# A minibinder and its interface with a Phenylobacterium response regulatory domain

The starting design was a 64-residue minibinder that met its target with two helices and the loop between them. The target was a response regulatory domain-containing protein from an unclassified Phenylobacterium. All structures and mutational effects described here were computed, not measured by experiment.

Target sequence: MVSSRRLEGKRILIVEDRYLLACDIAREVEALGGEVVGPFRSASQVLEKDNAFDVDLALLDIHLEGEFVYPIAEKLMQIGAPFIFLSGYELEELPEVWRDRMILAKPLTNRALTEALDRLDI

Starting design: MSPRERRERRRRLRYYRRLFEEGREILAAAEGGSLEPDPVWSAGQPFDANEISDEVRAIAEELE

Co-folded model of the target and the binder:
């Protein structure tokens, strides 16, 4: 069912290091009408591209192999761009500085993403 | 394990099984020379069939 195009006209950064998961997340964003920026598989790839932060929302996988996603989150905080952490099937503990941030479990569903957007006023 | 936890586990297993099947199809297409990379991934990353194979193997271990 085509739900709302809640992300129409929005640019959505995706950071996820596994191909199948990244494609799945991108399909959910596109189903809501969003434009995908990336997906990028590492924090260093994103940080090397200044225009990667010209986005309306970022979806950041907590579990990047070999790197922490938190430098990206720090940059987004500095520029005032909203973001959501993505986790596996279990709720993962975030460092205290990030514990008040929104986390969504994978699989990322249209309903869960839409509810998160409502809570973020996006 | 509660009934809610059992339902959540089943939902997660169905999700990973779907991803496993998609990965196997991608690897088969790559071997046959007919693979068109997902445009979203190609824009951000070089395609690497070995990384897909590793991801499929990891998913299979989760399903065991």
């Amino acid at each position: 069912m085509v739900s709302s195009r809640r992300l129409e006209g929005k640019r959505i950064l995706i950071v996820e290091d596994r191909y199948l998961l990244a494609c799945d997340i991108a399909r959910e964003v596109e189903a809501l009408g969003g434009e995908v920026v990336g997906p990028f598989r590492s924090a260093s790839q994103v940080l090397e591209k200044d225009n990667a932060f010209d986005v309306d929302l970022a979806l950041l996988d907590i579990h990047l192999e070999g790197e922490f996603v938190y430098p990206i989150a720090e940059k987004l905080m500095q520029i005032g761009a909203p973001f959501i952490f993505l986790s596996g099937y279990e709720l993962e503990e975030l460092p205290e500085v990030w514990r008040d941030r929104m986390i969504l479990a994978k699989p990322l569903t249209n309903r869960a993403l839409t509810e998160a957007l409502d809570r973020l006023d996006i | 394990m509660s009934p809610r936890e059992r339902r959540e586990r089943r939902r997660r297993l169905r999700y990973y099984r779907r991803l496993f099947e998609e990965g196997r199809e991608i690897l088969a297409a790559a071997e046959g020379g007919s693979l068109e990379p997902d445009p979203v991934w190609s824009a951000g990353q070089p395609f690497d069939a070995n990384e897909i194979s590793d991801e499929v193997r990891a998913i299979a271990e989760e399903l065991e």

Along the binder's first helix, R12 lay against target Y89, Y15 against target L21, D24 and P107, and L19 against target L20 and L21. Binder R18 and E22 formed salt bridges with target D24 and R27, respectively. Binder I26, D38, W41 and I52 gathered around target Y19, while binder Q45 and E51 engaged target R41. From the second helix, binder E55 hydrogen-bonded to the backbone of target Y19, L20 and L21.

Each step applied a mutation to the best design so far, termed the reference.

## The loop and the target helix beginning at Y19

In step 1, the binder carrying Q45L was computed to bind comparably to the reference, which stayed unchanged. This loop glutamine had hydrogen-bonded to target R41 and Q45, whereas leucine rested against target Y19, P39 and R41. Added nonpolar contact may have offset the lost hydrogen bonds.

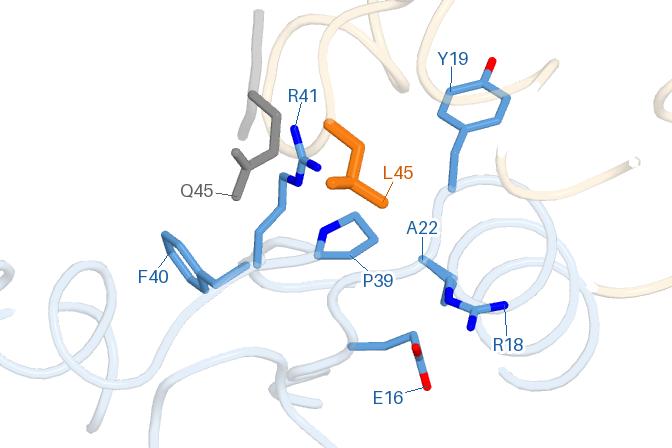
Binder Q45L near target Y19, P39 and R41, with the old side chain in gray, the new one in orange and target residues in blue. Each close-up shows one of several predicted models, with close polar atoms joined by dashes; the text goes by what most predictions agree on, which may be fewer bonds.

E55M, in step 2, was predicted to be unfavorable for binding and was discarded. Glutamate had bonded to the first turn of a target helix, where backbone NH groups typically lack partners. Methionine is poorly suited to that role, although no reliable pose was obtained to confirm this explanation.

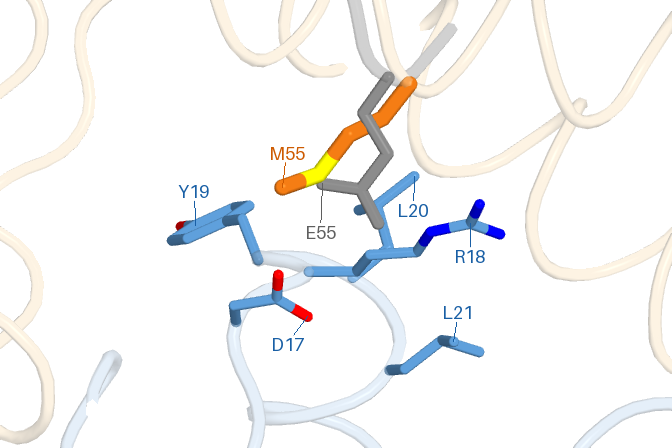
Binder E55M with target residues D17 through L21.

Applied in step 3, E55A yielded a looser predicted binder and was also dropped. The complex could not be modelled with confidence, but a methyl side chain cannot accept the hydrogen bonds that glutamate had received from the target backbone, which probably accounted for the loss.

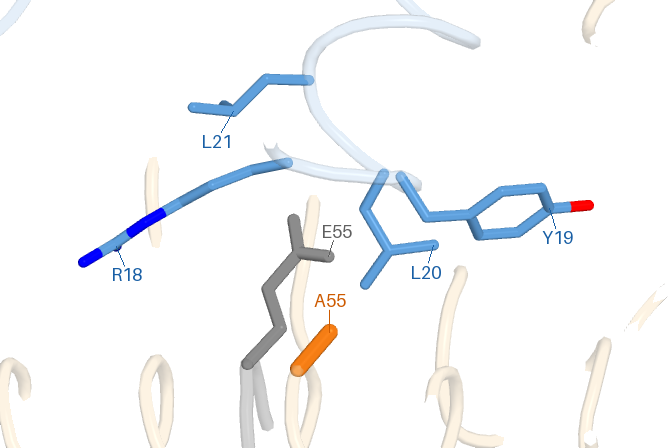
Binder E55A with target R18, Y19, L20 and L21.

In step 4, R12G was computed to be binding-neutral, and the reference retained arginine. Glycine removed the first-helix side chain that had leaned on target Y89, suggesting that this contact contributed little. The mutant's placement was uncertain, however, so that reading remained tentative.

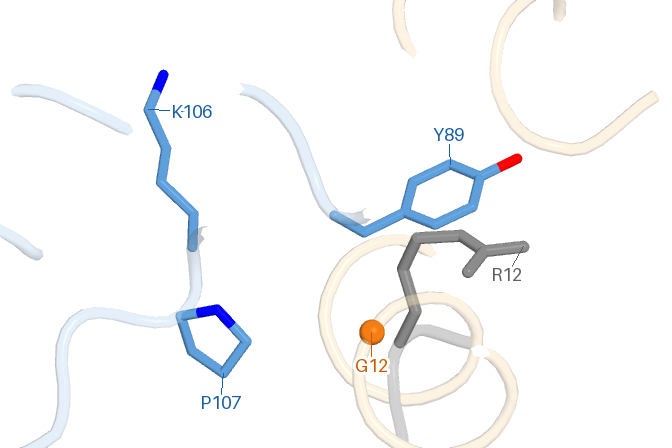
Binder R12G near target Y89, K106 and P107.

Computationally, the binder carrying L19V in step 5 bound less well than the reference and was set aside. Leucine had touched target L20 and L21. Valine is shorter and, being beta-branched, less suited to a helix; without a dependable pose, either property remained a possible cause.

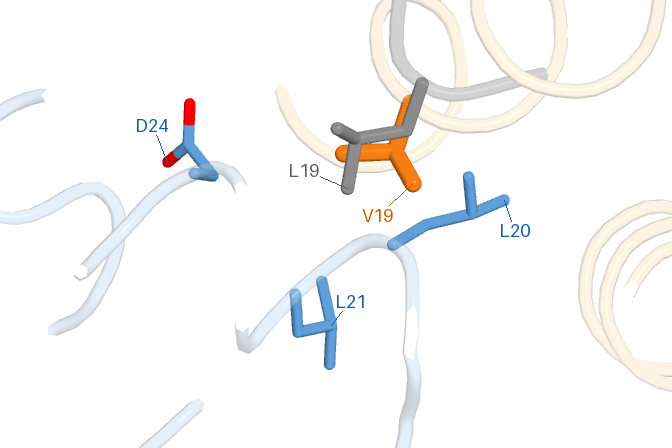
Binder L19V facing target L20, L21 and D24.

## The surfaces around target D24 and R41

Y15W, in step 6, was predicted to favor binding and entered the reference. Tyrosine had packed against target L21, D24 and P107 and hydrogen-bonded to D24. Tryptophan kept a hydrogen bond to target D24 while spanning target L21, Y89, K106 and P107. Its larger ring system probably covered this patch better without giving up a donor for the aspartate.

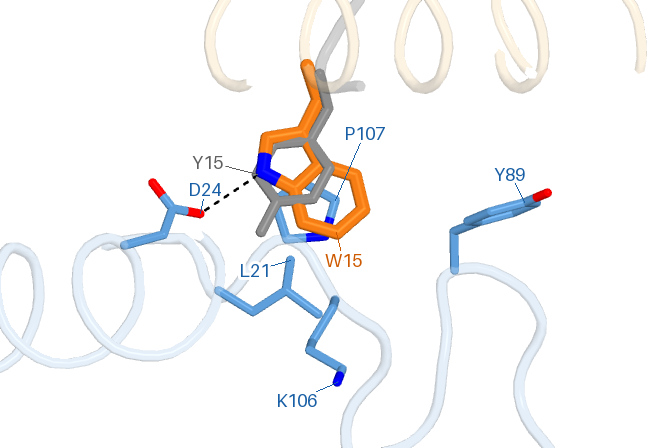
Binder Y15W among target L21, D24, Y89, K106 and P107.

Added to that design in step 7, Q45E yielded a tighter predicted binder and was carried forward. The hydrogen bond to target Q45 persisted, and the one to target R41 gave way to a salt bridge. A negative charge on a side chain of nearly unchanged shape plausibly complemented the arginine. Binder V40 also gained contact with target Y19 and C23, and binder W41 with target E16.

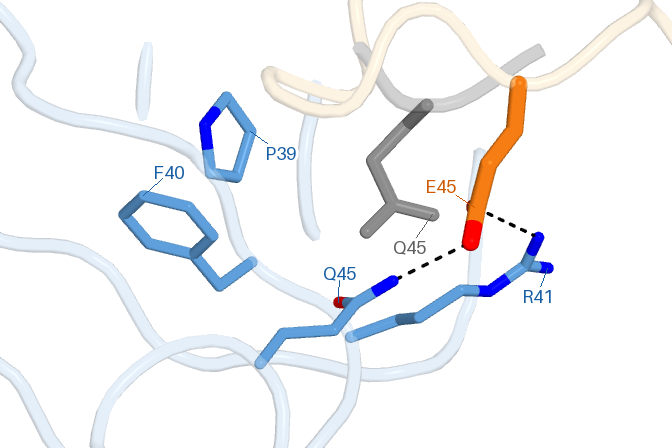
Binder Q45E beside target P39, F40, R41 and Q45.

In step 8, P39Y was a computed loss for binding and was rejected. The binder's proline had made no consistent target contact, whereas tyrosine touched target C23 and formed a backbone hydrogen bond with target Y19. However, binder E8 and W15 lost their contacts with target Y89. Proline may have served indirectly, by restraining the loop.

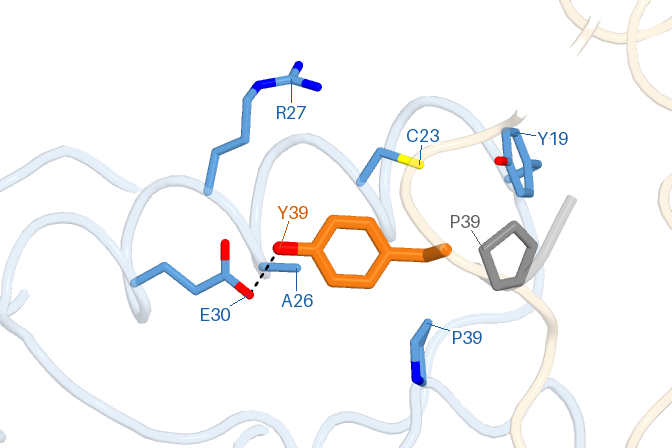
Binder P39Y near target Y19, C23, A26 and R27.

The binder carrying E45K in step 9 was predicted to bind less favorably than the reference, so glutamate stayed. Lysine still lay against target R41, but the salt bridge and the hydrogen bond to target Q45 were gone. Placing a positive charge beside the arginine probably added repulsion.

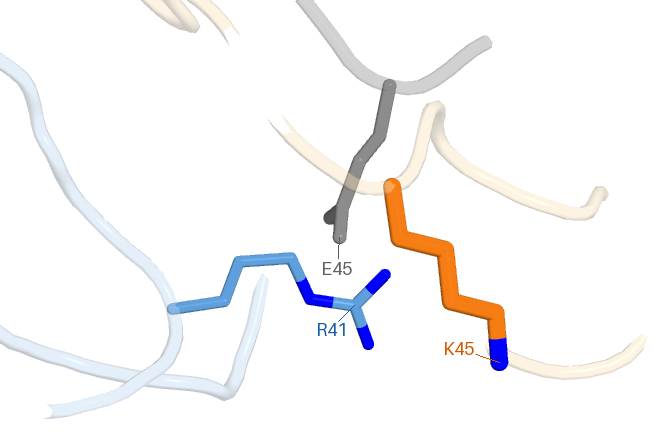
Binder E45K beside target R41, with the old binder superimposed on the new pose.

E22R, in step 10, was neutral for predicted binding and was not adopted. Glutamate's salt bridge with target R27 disappeared, arginine only grazed target L20, and binder E55 lost its bond to the backbone of target L21. The contacts did not explain why these losses carried no evident cost.

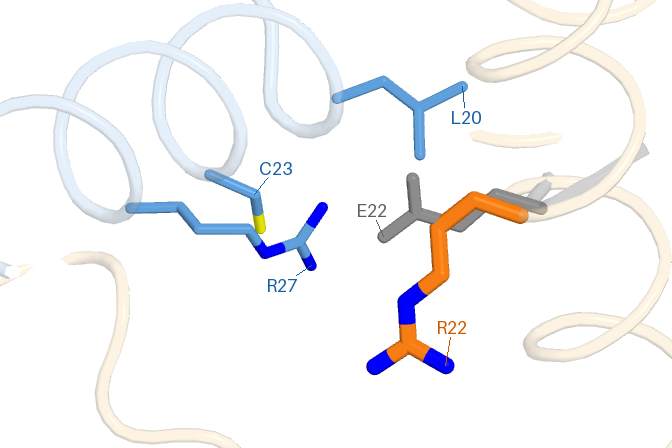
Binder E22R near target L20, C23 and R27.

The reversion W15Y in step 11 yielded a looser binder in the calculations, and tryptophan was retained. Tyrosine still hydrogen-bonded to target D24 but no longer reached target Y89 or K106. This supported the inference that the breadth of the indole mattered beyond its hydrogen bond.

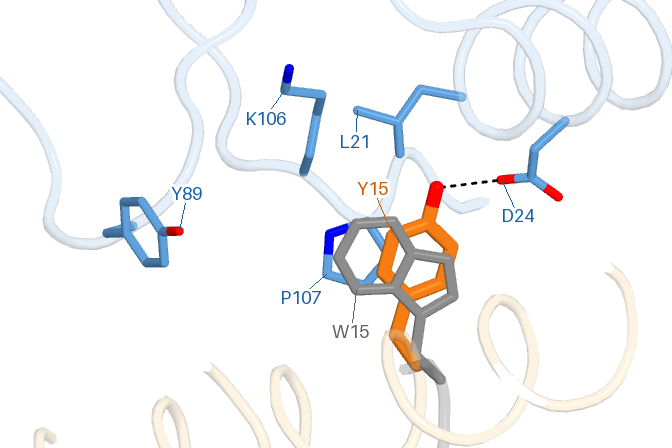
Binder W15Y among target L21, D24, Y89, K106 and P107.

## The backbone and ring of target Y19

In step 12, E55Q was a predicted loss for binding and was not kept. Glutamate had bonded to the backbone of target Y19, L20 and L21, while glutamine bonded only to that of L20. Because the side chains are similar in size, the result pointed to the carboxylate, whose charge suits the partially positive amino end of a helix.

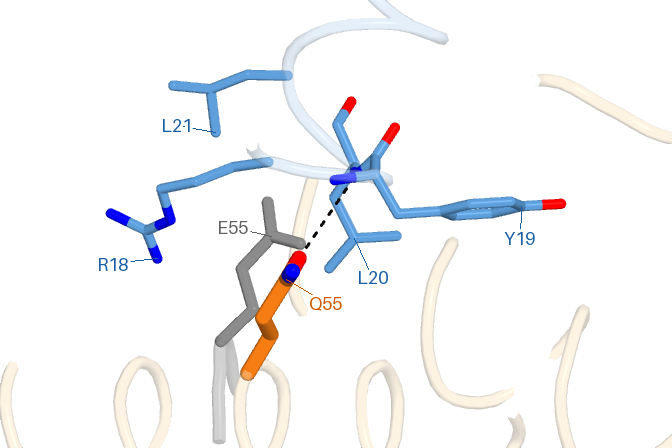
Binder E55Q with target R18, Y19, L20 and L21.

Computationally, the binder carrying E55D in step 13 also compared unfavorably with the reference and was dropped. Aspartate kept the backbone bonds to target Y19 and L20 and added a salt bridge with target R18, but missed target L21. As with glutamine, binder E8 and W15 lost contact with target Y89. Charge alone seemed insufficient without glutamate's reach.

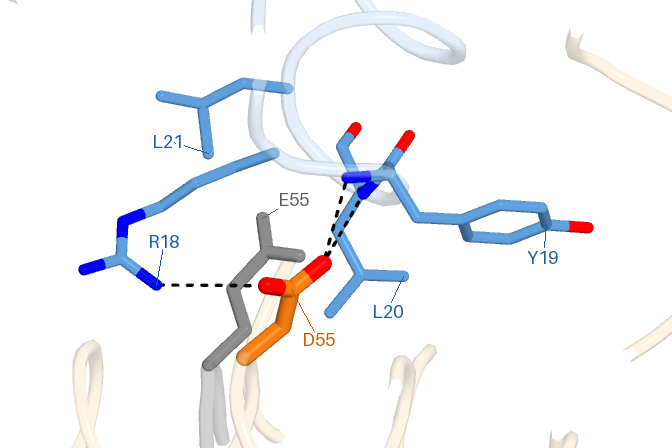
Binder E55D beside target residues R18 through L21.

F47L, in step 14, was computed to be favorable for binding and joined Y15W and Q45E in the reference. Phenylalanine had held no stable contact in the preceding design, whereas leucine settled against target Y19. Binder S42 newly engaged target R41 and Q45, while binder V40 left target Y19, C23 and P39. The smaller side chain may have let the loop sit more favorably.

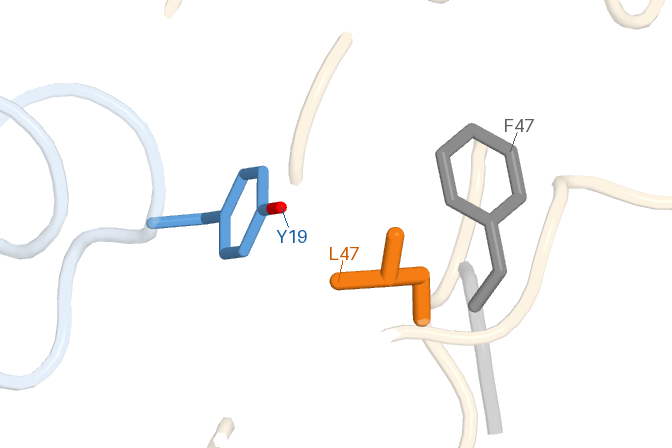
Binder F47L beside target Y19.

## The faces of the binder helices

Applied in step 15, R12F yielded a weaker predicted binder and was discarded. Phenylalanine still touched target Y89, but the backbone hydrogen bond between this position and Y89 was lost, as was that between binder S42 and target Q45. Since glycine had been tolerated in an earlier background, the bulky ring may have mattered more than the absence of arginine.

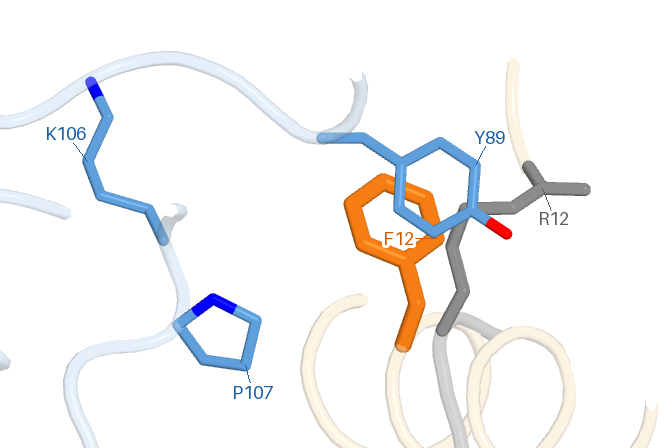
Binder R12F near target Y89, K106 and P107.

In step 16, W15F was a loss for modelled binding, leaving the reference unchanged. Phenylalanine lay against target L21, D24 and P107, but neither reached target Y89 and K106 nor hydrogen-bonded to the aspartate. Aromatic character alone apparently could not replace the indole's size and NH donor.

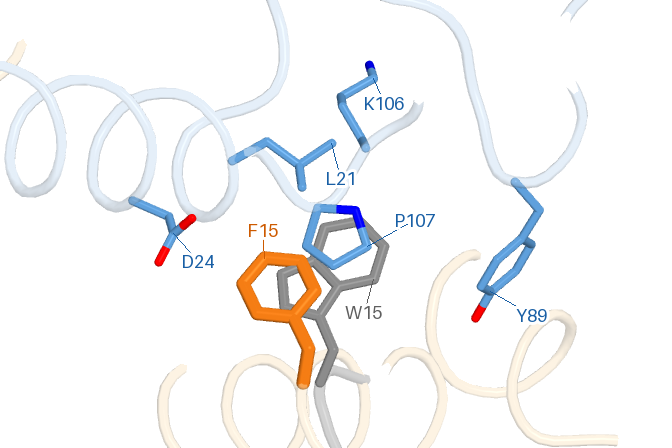
Binder W15F among target L21, D24, Y89, K106 and P107.

The binder carrying E55W in step 17 was predicted to bind far less well than the reference and was rejected. No trustworthy pose emerged. A large, uncharged indole presumably both forfeited glutamate's backbone hydrogen bonds and crowded the start of the target helix.

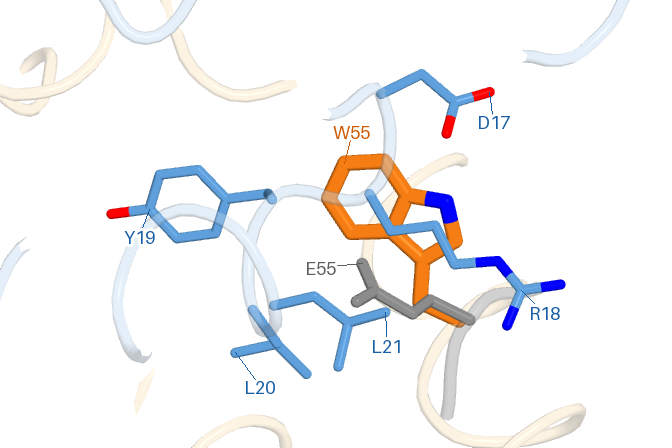
Binder E55W with target residues D17 through L21.

W15Y, repeated in step 18 with binder L47 present, was again computed to be unfavorable and was not retained. Tyrosine fell short of target Y89 and K106 and this time also lacked the hydrogen bond to target D24. Binder S42 lost its contacts with target R41 and Q45. The preference for tryptophan had thus survived the change in the loop.

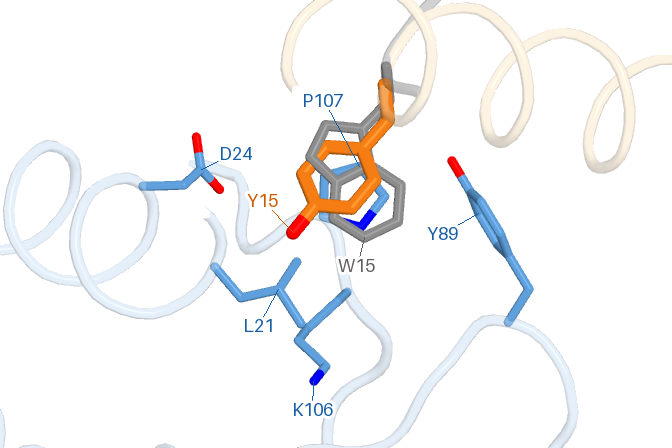
Binder W15Y with target L21, D24, Y89, K106 and P107.

Reapplied in step 19, E22R yielded a tighter predicted binder, which became the reference. Arginine again gave up the salt bridge with target R27 and merely brushed target L20, so its own contacts did not explain the gain. Elsewhere, binder L19 regained target L21 and binder V40 met target G38 and F40, while binder S42 lost contacts. Only F47L distinguished this background from that of step 10, suggesting that the effect depended on the loop.

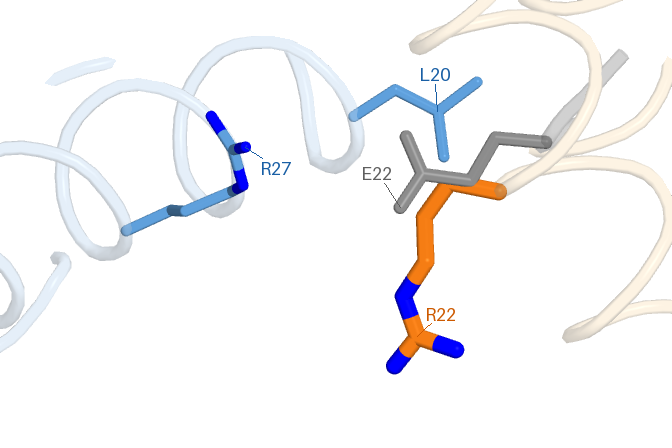
Binder E22R near target L20 and R27.

## The interface as a whole

The best design overall carried Y15W, E22R, Q45E and F47L. It was predicted to bind far better than the starting design, and its interface was modelled with confidence.

Final design: MSPRERRERRRRLRWYRRLFERGREILAAAEGGSLEPDPVWSAGEPLDANEISDEVRAIAEELE

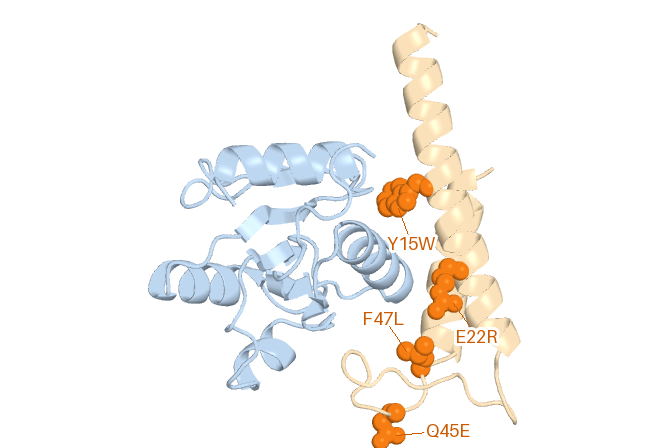
The final complex, with the target in pale blue, the binder in pale orange and side chains that differ from the start as orange spheres.

The predictions favored glutamate at binder position 55, apparently for having both the charge and the length to cap the target helix at Y19 to L21. They favored tryptophan at binder position 15, reaching target Y89 and K106 while bonding to target D24, and glutamate at binder position 45, opposite target R41. Leucine was preferred to valine at binder position 19 and to phenylalanine at 47, where it joined binder I26, D38, W41 and I52 around target Y19; those neighbors were never varied. Arginine at binder position 22 was favored only once L47 was present.

The predictions argued against every tested replacement of binder E55, even aspartate and glutamine, and most strongly tryptophan. On the binder they also disfavored smaller aromatic rings at 15, lysine at 45, phenylalanine at 12 and tyrosine in place of the loop proline at 39.